Scientist: The target is a GNAT family acetyltransferase from Reinekea, or possibly one domain of it: MDLELVKATEEGKREIWDLFVPEMKPHVDRIWGWEDGWQINEFNRRYFKLNTSFIVFSNQKLGYVQYSLNEGDTYLNMVILGPAQQGKGLGKKVLRLIQNLQPDKPLKLRCFHVNVRALRFYEVNGFHIIESDDNFVLLQRDT
The starting design is a 65-residue minibinder: SEVERAMPRIKPKMRKNEKGEVEAYLRVGDEEVAVVLDLEKYTGYEALSAAHRELAELYLEELRK

Predicted complex (target, then binder):
């Protein structure tokens, strides 16, 4: 399966917001409570500050990633697959695609403690915990 | 710790202050405690997480008065 990343533009914001909210709101609401105004403003602030890209297969948008390429690592801020695209091994392929942007550097991400499904997914995909705080574990996959 | 046990019950509200900075805040009786999010150092949720801990500390200190 030939997945590619296509940089998202301003026109893509609504579609990405509609992927983001159902996946994140249940967790954020449990931890802090969901505040629409702040969530919208923070989403907009990050949209162009980080690399936000659609995951595309055969002209079909399957989800999106949001990441930064740093000197010491690649940091994955967000990876979301649409509901119809989950459970098909696509997440593993996306993680490989992102890490291969800088294959000599580790891939890092933060995951909510409460998001047990995602934690299990990352564990199975070779990530290990390098730090833990009140709301997050910091996970790393080595080169 | 007492802070860690309190944090799940503390649900901060969010606002912008007069300088345009984002604050997490909470009322404690007649008083208010607030923490500015460090959005230059942290990503959004990391900044909120750090502010949440600091806000919980201020909340507990204010309760002891």
């Amino acid at each position: 399966m030939d997945l590619e990343l296509v940089k998202a533009t301003e026109e893509g914001k609504r579609e990405i917001w509609d992927l983001f909210v159902p996946e994140m709101k249940p967790h954020v609401d449990r931890i802090w409570g969901w505040e629409d105004g702040w969530q919208i403003n923070e989403f907009n602030r990050r949209y162009f500050k980080l690399n936000t890209s659609f995951i595309v297969f055969s002209n079909q948008k399957l989800g999106y990633v949001q990441y930064s390429l740093n000197e010491g690592d690649t940091y994955l801020n967000m990876v979301i697959l649409g509901p119809a695209q989950q459970g098909k091994g696509l997440g593993k392929k996306v993680l490989r695609l992102i890490q291969n942007l800088q294959p000599d550097k580790p891939l890092k991400l933060r995951c909510f403690h409460v998001n047990v499904r995602a934690l299990r997914f990352y564990e199975v995909n070779g990530f290990h915990i390098i730090e833990s705080d009140d709301n997050f574990v910091l996970l790393q996959r080595d080169t | 710790s007492e802070v860690e046990r309190a944090m799940p019950r503390i649900k901060p509200k969010m606002r912008k202050n007069e300088k345009g900075e984002v604050e997490a805040y909470l009322r404690v009786g007649d008083e208010e405690v607030a923490v500015v999010l460090d959005l230059e150092k942290y990503t959004g949720y990391e900044a909120l997480s750090a502010a949440h801990r600091e806000l919980a500390e201020l909340y507990l200190e204010e309760l002891r008065k």
What is the site like?

Colleague: The target's helices present hydrophobic side chains, including Phe20, Val28, Trp32 and Trp38, alongside Glu42 and Arg45. Its strands contribute Arg110 and Phe136, and a loop adds Asp134 and Asn135. All structures and outcomes here are computed, not measured. Each variant edits the best binder so far, the incumbent, and is compared with it.

Scientist: Take Arg53Leu. Arg53, in the binder's second helix, forms a salt bridge with target Asp134.

Colleague: The prediction puts it about level, so the start remains the incumbent. Leucine only grazes Asp134, while binder Tyr45 gains packing on target Phe112. That salt bridge seems dispensable here.

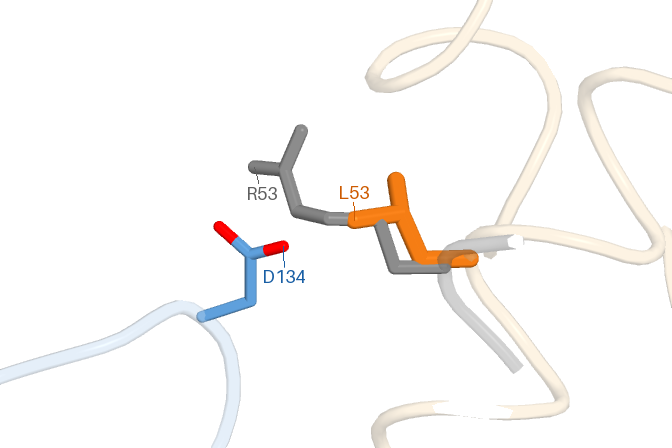
Arg53Leu beside target Asp134, with the old side chain gray, the new one orange and target residues blue. Throughout, dashed lines are the polar contacts of just the one model drawn; the description keeps to bonds found in a majority of the models.

Scientist: And Pro12Arg? This loop proline just brushes target Trp32.

Colleague: It comes out far behind, with no reliable placement on the target. So slight a contact hardly explains that; perhaps proline's rigid ring shapes the loop.

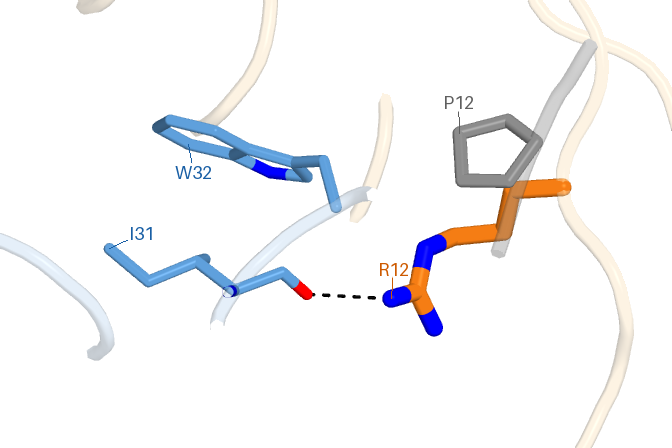
Pro12Arg near target Ile31 and Trp32.

Scientist: Met14, on the binder's first strand, rests against target Glu35 and Trp38. What about Met14Trp?

Colleague: It finishes roughly even and is not kept. Tryptophan packs on target Trp32 and Glu35 and hydrogen-bonds to the Trp32 backbone, but leaves Trp38. The gains and the loss may cancel.

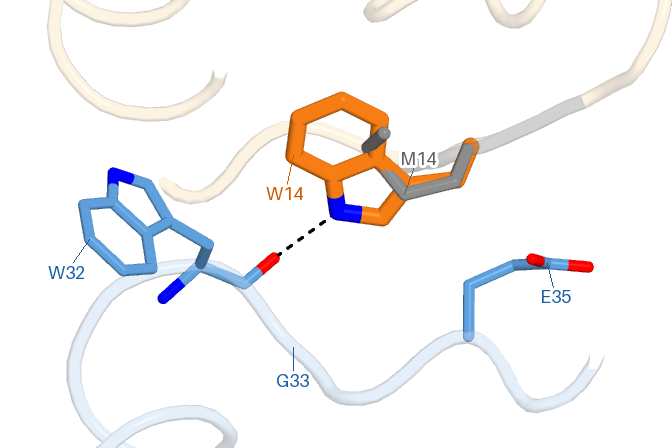
Met14Trp with target Trp32, Gly33 and Glu35, the old binder laid onto the new pose.

Scientist: Glu46Gln changes a second-helix residue that packs on target Arg110 and forms a salt bridge with it.

Colleague: That falls far behind in the prediction, without a convincing pose. Glutamine is nearly the same size but neutral, so the negative charge facing Arg110 probably matters.

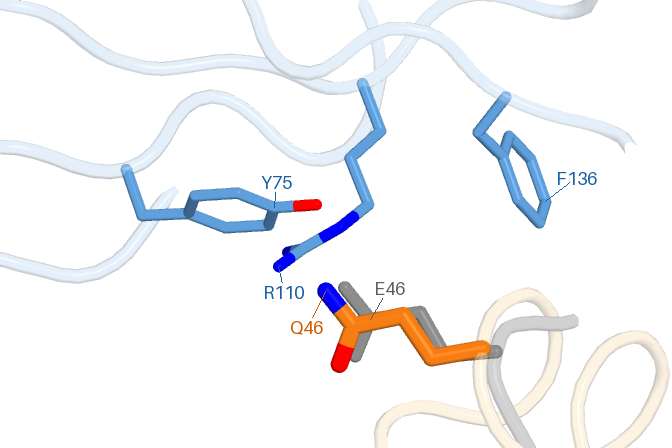
Glu46Gln near target Tyr75, Arg110 and Phe136, overlaid on the incumbent's pose.

Scientist: Now Val33Ile, Thr43Gly and Tyr45Ile together. Strand residue Val33 has no lasting contact, and loop residue Thr43 skims target Glu42 and Arg45. Tyr45, in the second helix, packs on the target's Phe20, Val28, Trp32, Trp38 and Gln39, also hydrogen-bonding to that glutamine.

Colleague: This variant trails by a wide margin and has no dependable pose. I suspect Tyr45Ile, since isoleucine lacks the ring's reach and the hydroxyl, but the edits are not separated.

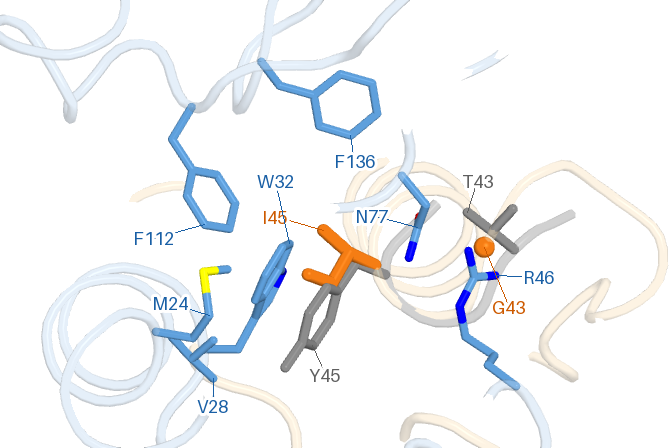
Tyr45Ile and Thr43Gly, with target residues including Val28, Trp32 and Arg46.

Scientist: What of Val22Tyr with Glu23Val, on the second strand? Val22 scarcely reaches target Trp38, and Glu23 has no steady partner.

Colleague: The pair comes out ahead and becomes the incumbent. Tyr22 packs on target Gly37 and Trp38 and hydrogen-bonds to their backbone, while Val23 stays out of contact. Binder Tyr45 also gains packing on target Phe112 and Phe136. The tyrosine's new bonds are a plausible cause, though Val23 could help by favoring the strand.

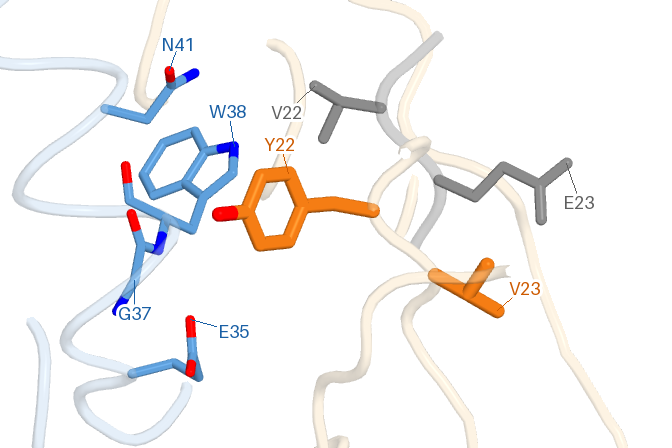
Val22Tyr and Glu23Val near target Gly37 and Trp38.

Scientist: Then Tyr22Ile, Ser49Tyr and His52Lys. Tyr22 holds those contacts. In the second helix, Ser49 hydrogen-bonds to target Asn135 and packs on it and Phe136, while His52 packs on and hydrogen-bonds to target Trp32.

Colleague: The prediction leaves it far behind, with no trustworthy pose. Each edit disturbs a hydrogen-bonding residue, and tyrosine may crowd position 49, so any could be responsible.

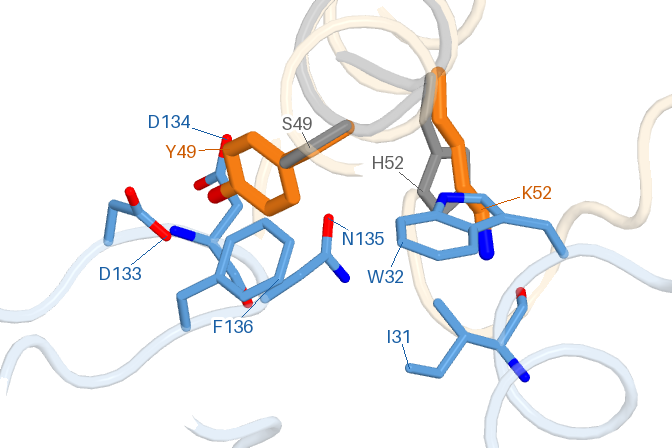
Ser49Tyr and His52Lys near target Trp32, Asn135 and Phe136, overlaid on the incumbent's pose.

Scientist: How about Tyr22Ser, at the residue lying against target Gly37 and Trp38?

Colleague: It comes out ahead, giving a new incumbent. Serine hydrogen-bonds to Trp38. Backbone hydrogen bonds also appear from binder Met14 to target Glu35 and from binder Leu39 to target Arg45, though binder Tyr45 loses target Phe112 and Phe136. A small hydroxyl side chain may keep the useful bond while letting the binder settle differently.

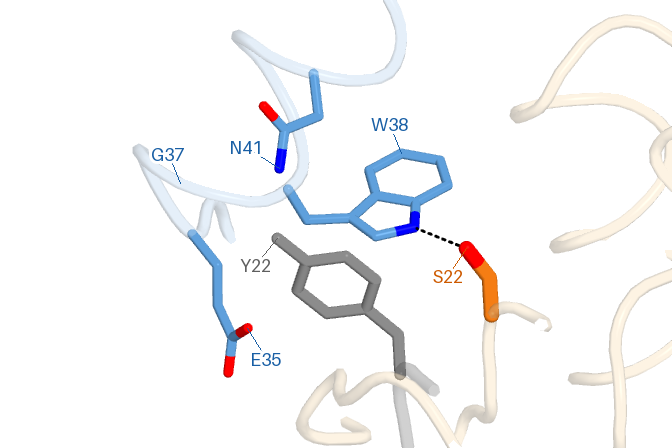
Tyr22Ser beside target Gly37 and Trp38.

Scientist: Consider Met7Arg with Leu39Gln. Met7, in the first helix, packs on target Asp134. Loop residue Leu39 packs on target Arg45 and bonds to it through its backbone.

Colleague: Together they land far behind. Arg7 forms a salt bridge with Asp134, and binder Gln39 hydrogen-bonds to target Glu42. However, binder Lys11 loses its bond to the target's Ile31 backbone, and binder Tyr42 its bond to target Arg45. Those losses may outweigh the gains.

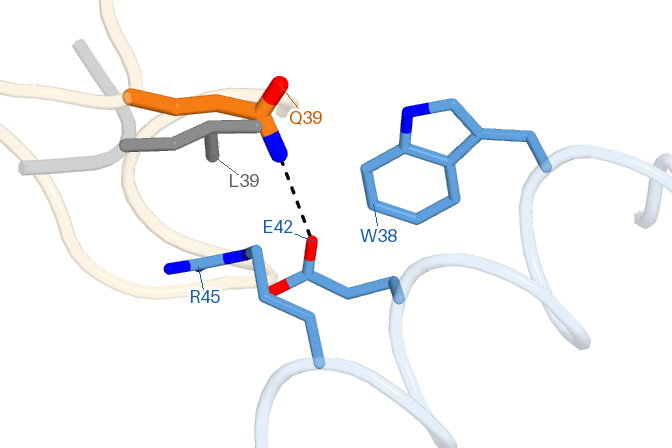
Leu39Gln with target Trp38, Glu42 and Arg45.

Scientist: And Ser22Pro with Ser49Ala? Ser22 hydrogen-bonds to target Trp38. Ser49 does so to target Asn135, and packs on target Trp32 and Phe136.

Colleague: Far behind in the prediction. Pro22 packs on Trp38 and Ala49 on Asn135 and Phe136, but both hydrogen bonds vanish. Either loss could matter, and proline may also distort the strand.

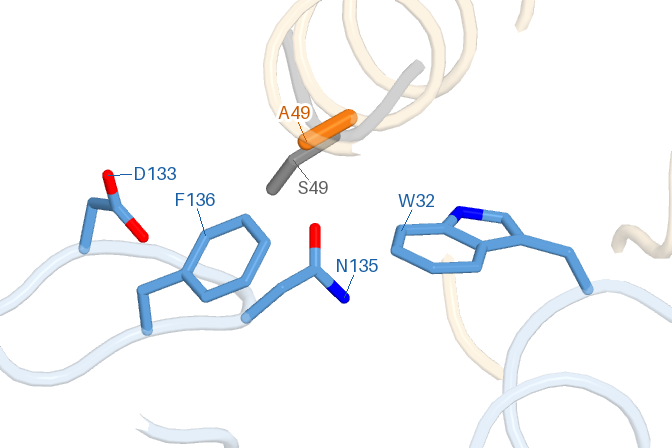
Ser49Ala near target Trp32, Asn135 and Phe136.

Scientist: What does Met7Arg do alone, replacing the methionine against target Asp134?

Colleague: It drops far behind the incumbent. The salt bridge forms, but binder Lys11 loses its bond to target Ile31, and binder Pro12 its packing on target Trp32. Making the ion pair may pull the neighboring loop out of place.

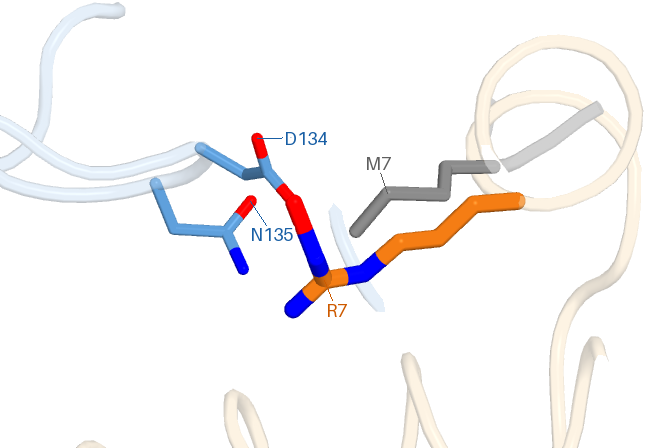
Met7Arg beside target Asp134 and Asn135.

Scientist: And Leu39Gln alone, where leucine meets target Arg45?

Colleague: That comes out about level and is not carried forward. Glutamine hydrogen-bonds to target Glu42, and binder Tyr45 regains target Phe112 and Phe136, but backbone bonds to target Glu35 and Arg45 go. It looks like an even trade.

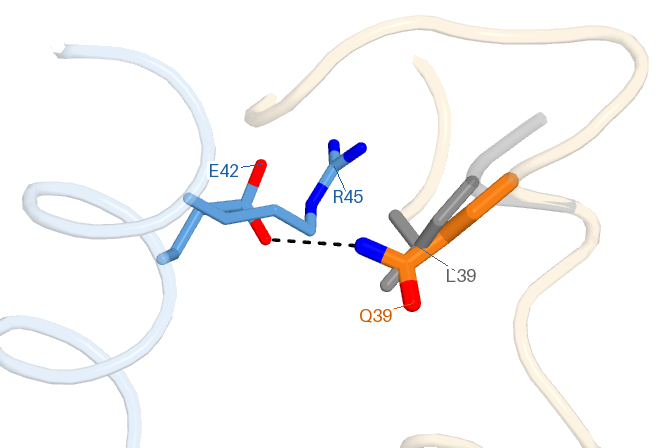
Leu39Gln with target Glu42 and Arg45.

Scientist: Leu37Trp enlarges a loop residue that packs on target Trp38.

Colleague: The prediction places it far behind and finds no reliable pose. The bulky ring may not fit where leucine does.

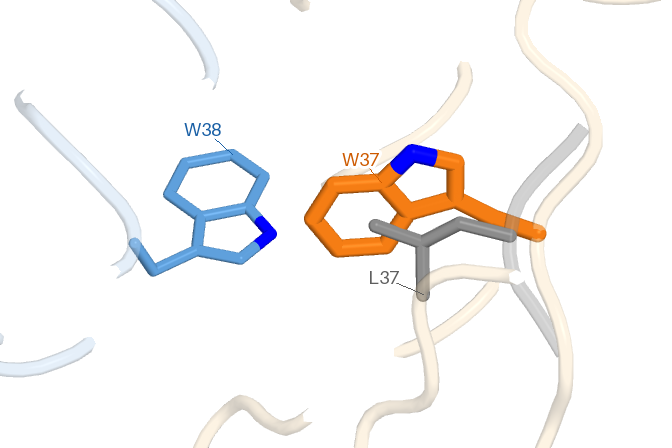
Leu37Trp beside target Trp38, overlaid on the incumbent's pose.

Scientist: What about Ile10Arg with Pro12Met, in the loop after the first helix? Ile10 grazes target Ile31, and Pro12 packs on target Trp32.

Colleague: They come out far behind. Arg10 finds no steady partner, while Met12 packs on Trp32 and adds a backbone-to-backbone hydrogen bond. Binder Lys11 trades its bonds to target Arg30 and Ile31 for a salt bridge with target Asp29, and binder Met7 leaves target Asp134. This fits proline shaping the loop, though Arg10 may share the blame.

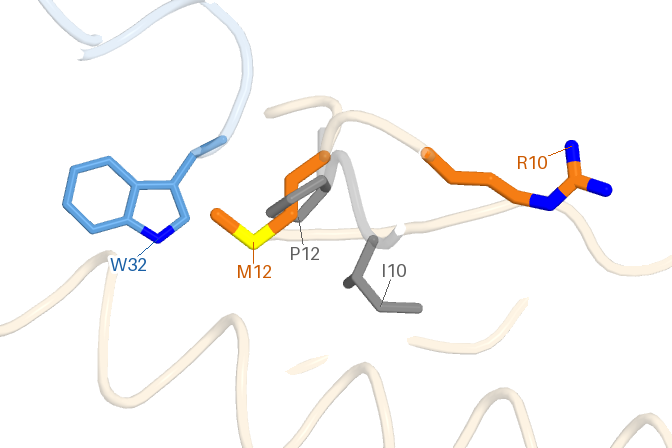
Pro12Met and Ile10Arg near target Trp32.

Scientist: Take Met14Phe, Glu46Phe and Leu48Ser. Met14 contacts target Glu35 and Trp38. Glu46 pairs with target Arg110 and hydrogen-bonds to target Tyr75. Leu48, in the second helix, packs on target Trp32 and Trp38.

Colleague: This variant lags far behind, lacking a credible pose. Losing the charge at 46 may be enough, as it was with glutamine. Serine also offers the tryptophans little hydrophobic surface.

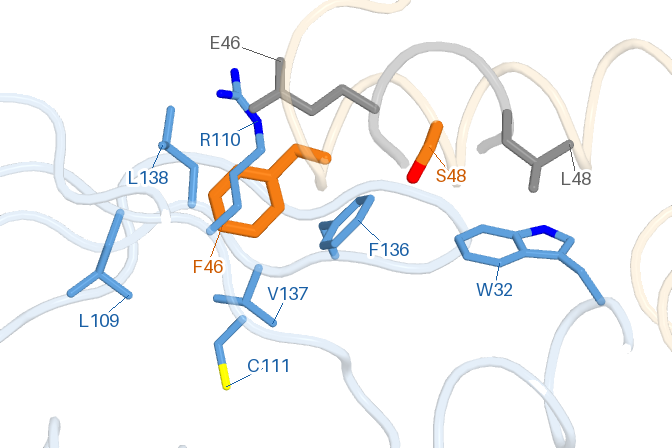
Glu46Phe and Leu48Ser near target Trp32, Arg110 and Phe136, overlaid on the incumbent's pose.

Scientist: And Met14Phe with Tyr45Ser and Glu46Gln? Met14 and Glu46 have those same partners, and Tyr45 lies among target Phe20, Met24, Val28, Trp32, Trp38 and Gln39.

Colleague: It also ends far behind, with no dependable placement. Serine probably leaves that hydrophobic patch uncovered, but Glu46Gln was damaging alone, so the other edits cannot be judged separately.

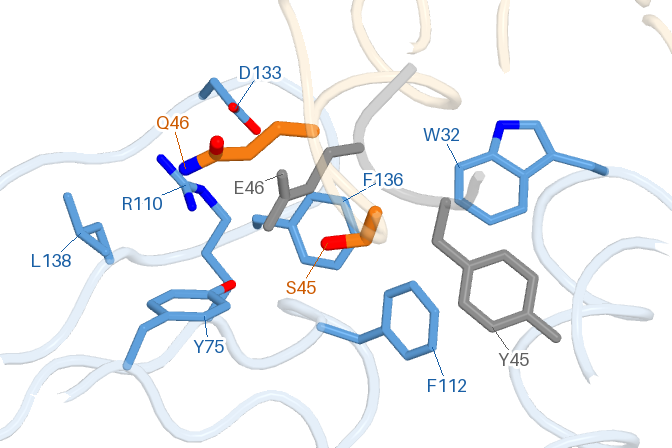
Tyr45Ser and Glu46Gln near target Trp32, Tyr75 and Arg110, overlaid on the incumbent's pose.

Scientist: Now Met7Arg, Pro8Lys and Leu39Gln. Met7 touches target Asp134, Leu39 touches target Arg45, and Pro8, in the first helix, has no steady contact.

Colleague: This comes out ahead in the prediction and takes over as incumbent. Arg7 forms its salt bridge with Asp134, and binder Glu4 no longer sits close to that like charge. Binder Gln39 hydrogen-bonds to target Glu42 while packing on Arg45, and binder Lys11 shifts its bonding to the target's Asp29 backbone. Without Pro8Lys the other edits fell far behind, so it makes the difference in this combination. Lys8 has no steady target contact itself; perhaps removing proline lets the helix position Arg7 better.

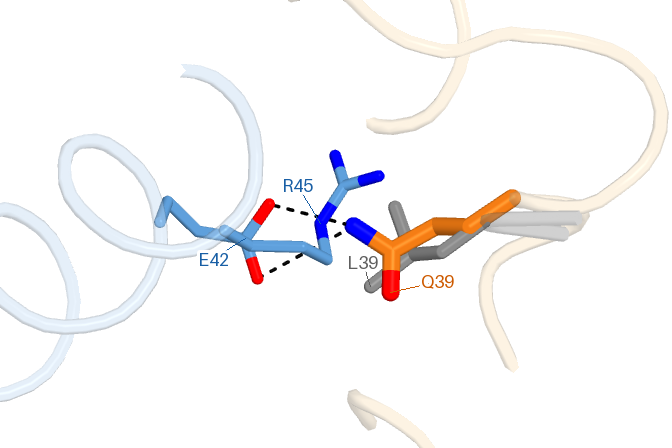
Leu39Gln beside target Glu42 and Arg45.

Scientist: What about Gly44Leu with Leu48Gly? Gly44, just before the second helix, brushes target Arg46 and Asn77. Leu48 packs on target Trp32 and Trp38.

Colleague: The pair falls far behind, without a convincing pose. Glycine at 48 removes the packing side chain and may weaken the helix, while leucine at 44 could crowd the loop. Either might suffice.

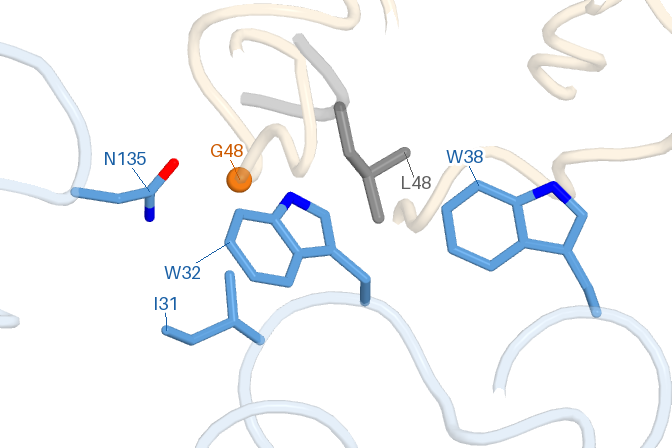
Leu48Gly near target Trp32 and Trp38, overlaid on the incumbent's pose.

Scientist: And Gln39Leu? The binder's glutamine hydrogen-bonds to target Glu42 and packs on target Arg45.

Colleague: The reversal comes out far behind. Leucine packs on Glu42 and regains the backbone bond to Arg45, but cannot hydrogen-bond through its side chain. Since glutamine made little difference earlier, its value seems to depend on having Arg7 and Lys8.

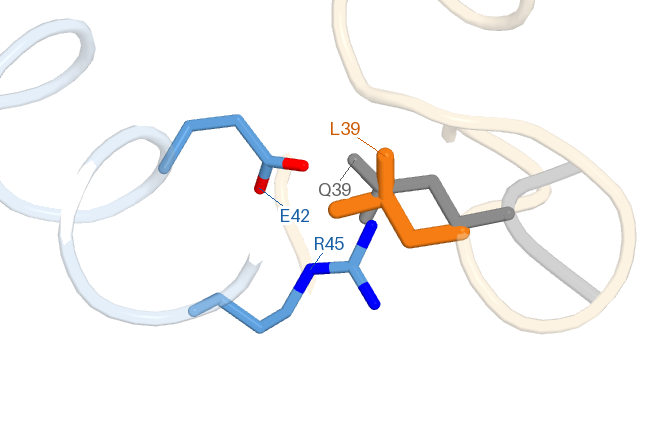
Gln39Leu beside target Glu42 and Arg45.

Scientist: Which design is best overall?

Colleague: The one carrying Met7Arg, Pro8Lys, Val22Ser, Glu23Val and Leu39Gln. It comes out far ahead of the start, with a confidently predicted interface, though whether it really binds is unknown. Its sequence is: SEVERARKRIKPKMRKNEKGESVAYLRVGDEEVAVVLDQEKYTGYEALSAAHRELAELYLEELRK

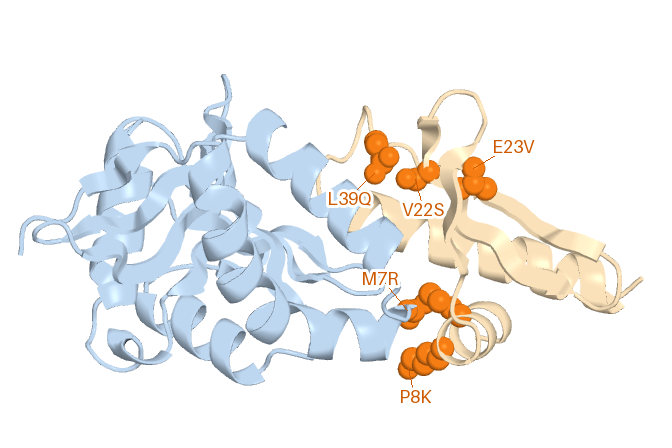
The final complex, with the target pale blue, the binder pale orange and side chains that differ from the start as orange spheres.

Scientist: So what does this target want from a binder?

Colleague: The predictions favor hydrophobic cover around the target's Trp32 and Trp38. On the binder, that means a large aromatic at 45, leucine at 37 and 48, and proline at 12, although 45 and 48 were changed only alongside other edits.

Around that core, they favor a negative charge at binder position 46 for target Arg110, and a small hydroxyl at 22 for target Trp38. Binder Ser49 and His52 supply hydrogen bonds to target Asn135 and Trp32, with less direct evidence of their importance. Arginine at 7, facing target Asp134, and glutamine at 39, facing target Glu42, are favored as a set with lysine at 8. Binder positions 14 and 53 look more forgiving.

The predictions argue against neutralizing binder Glu46, putting tryptophan at 37, replacing Pro12 or shrinking the core side chains. They also warn against judging a salt bridge in isolation, since a design can gain one, lose neighboring contacts and come out behind.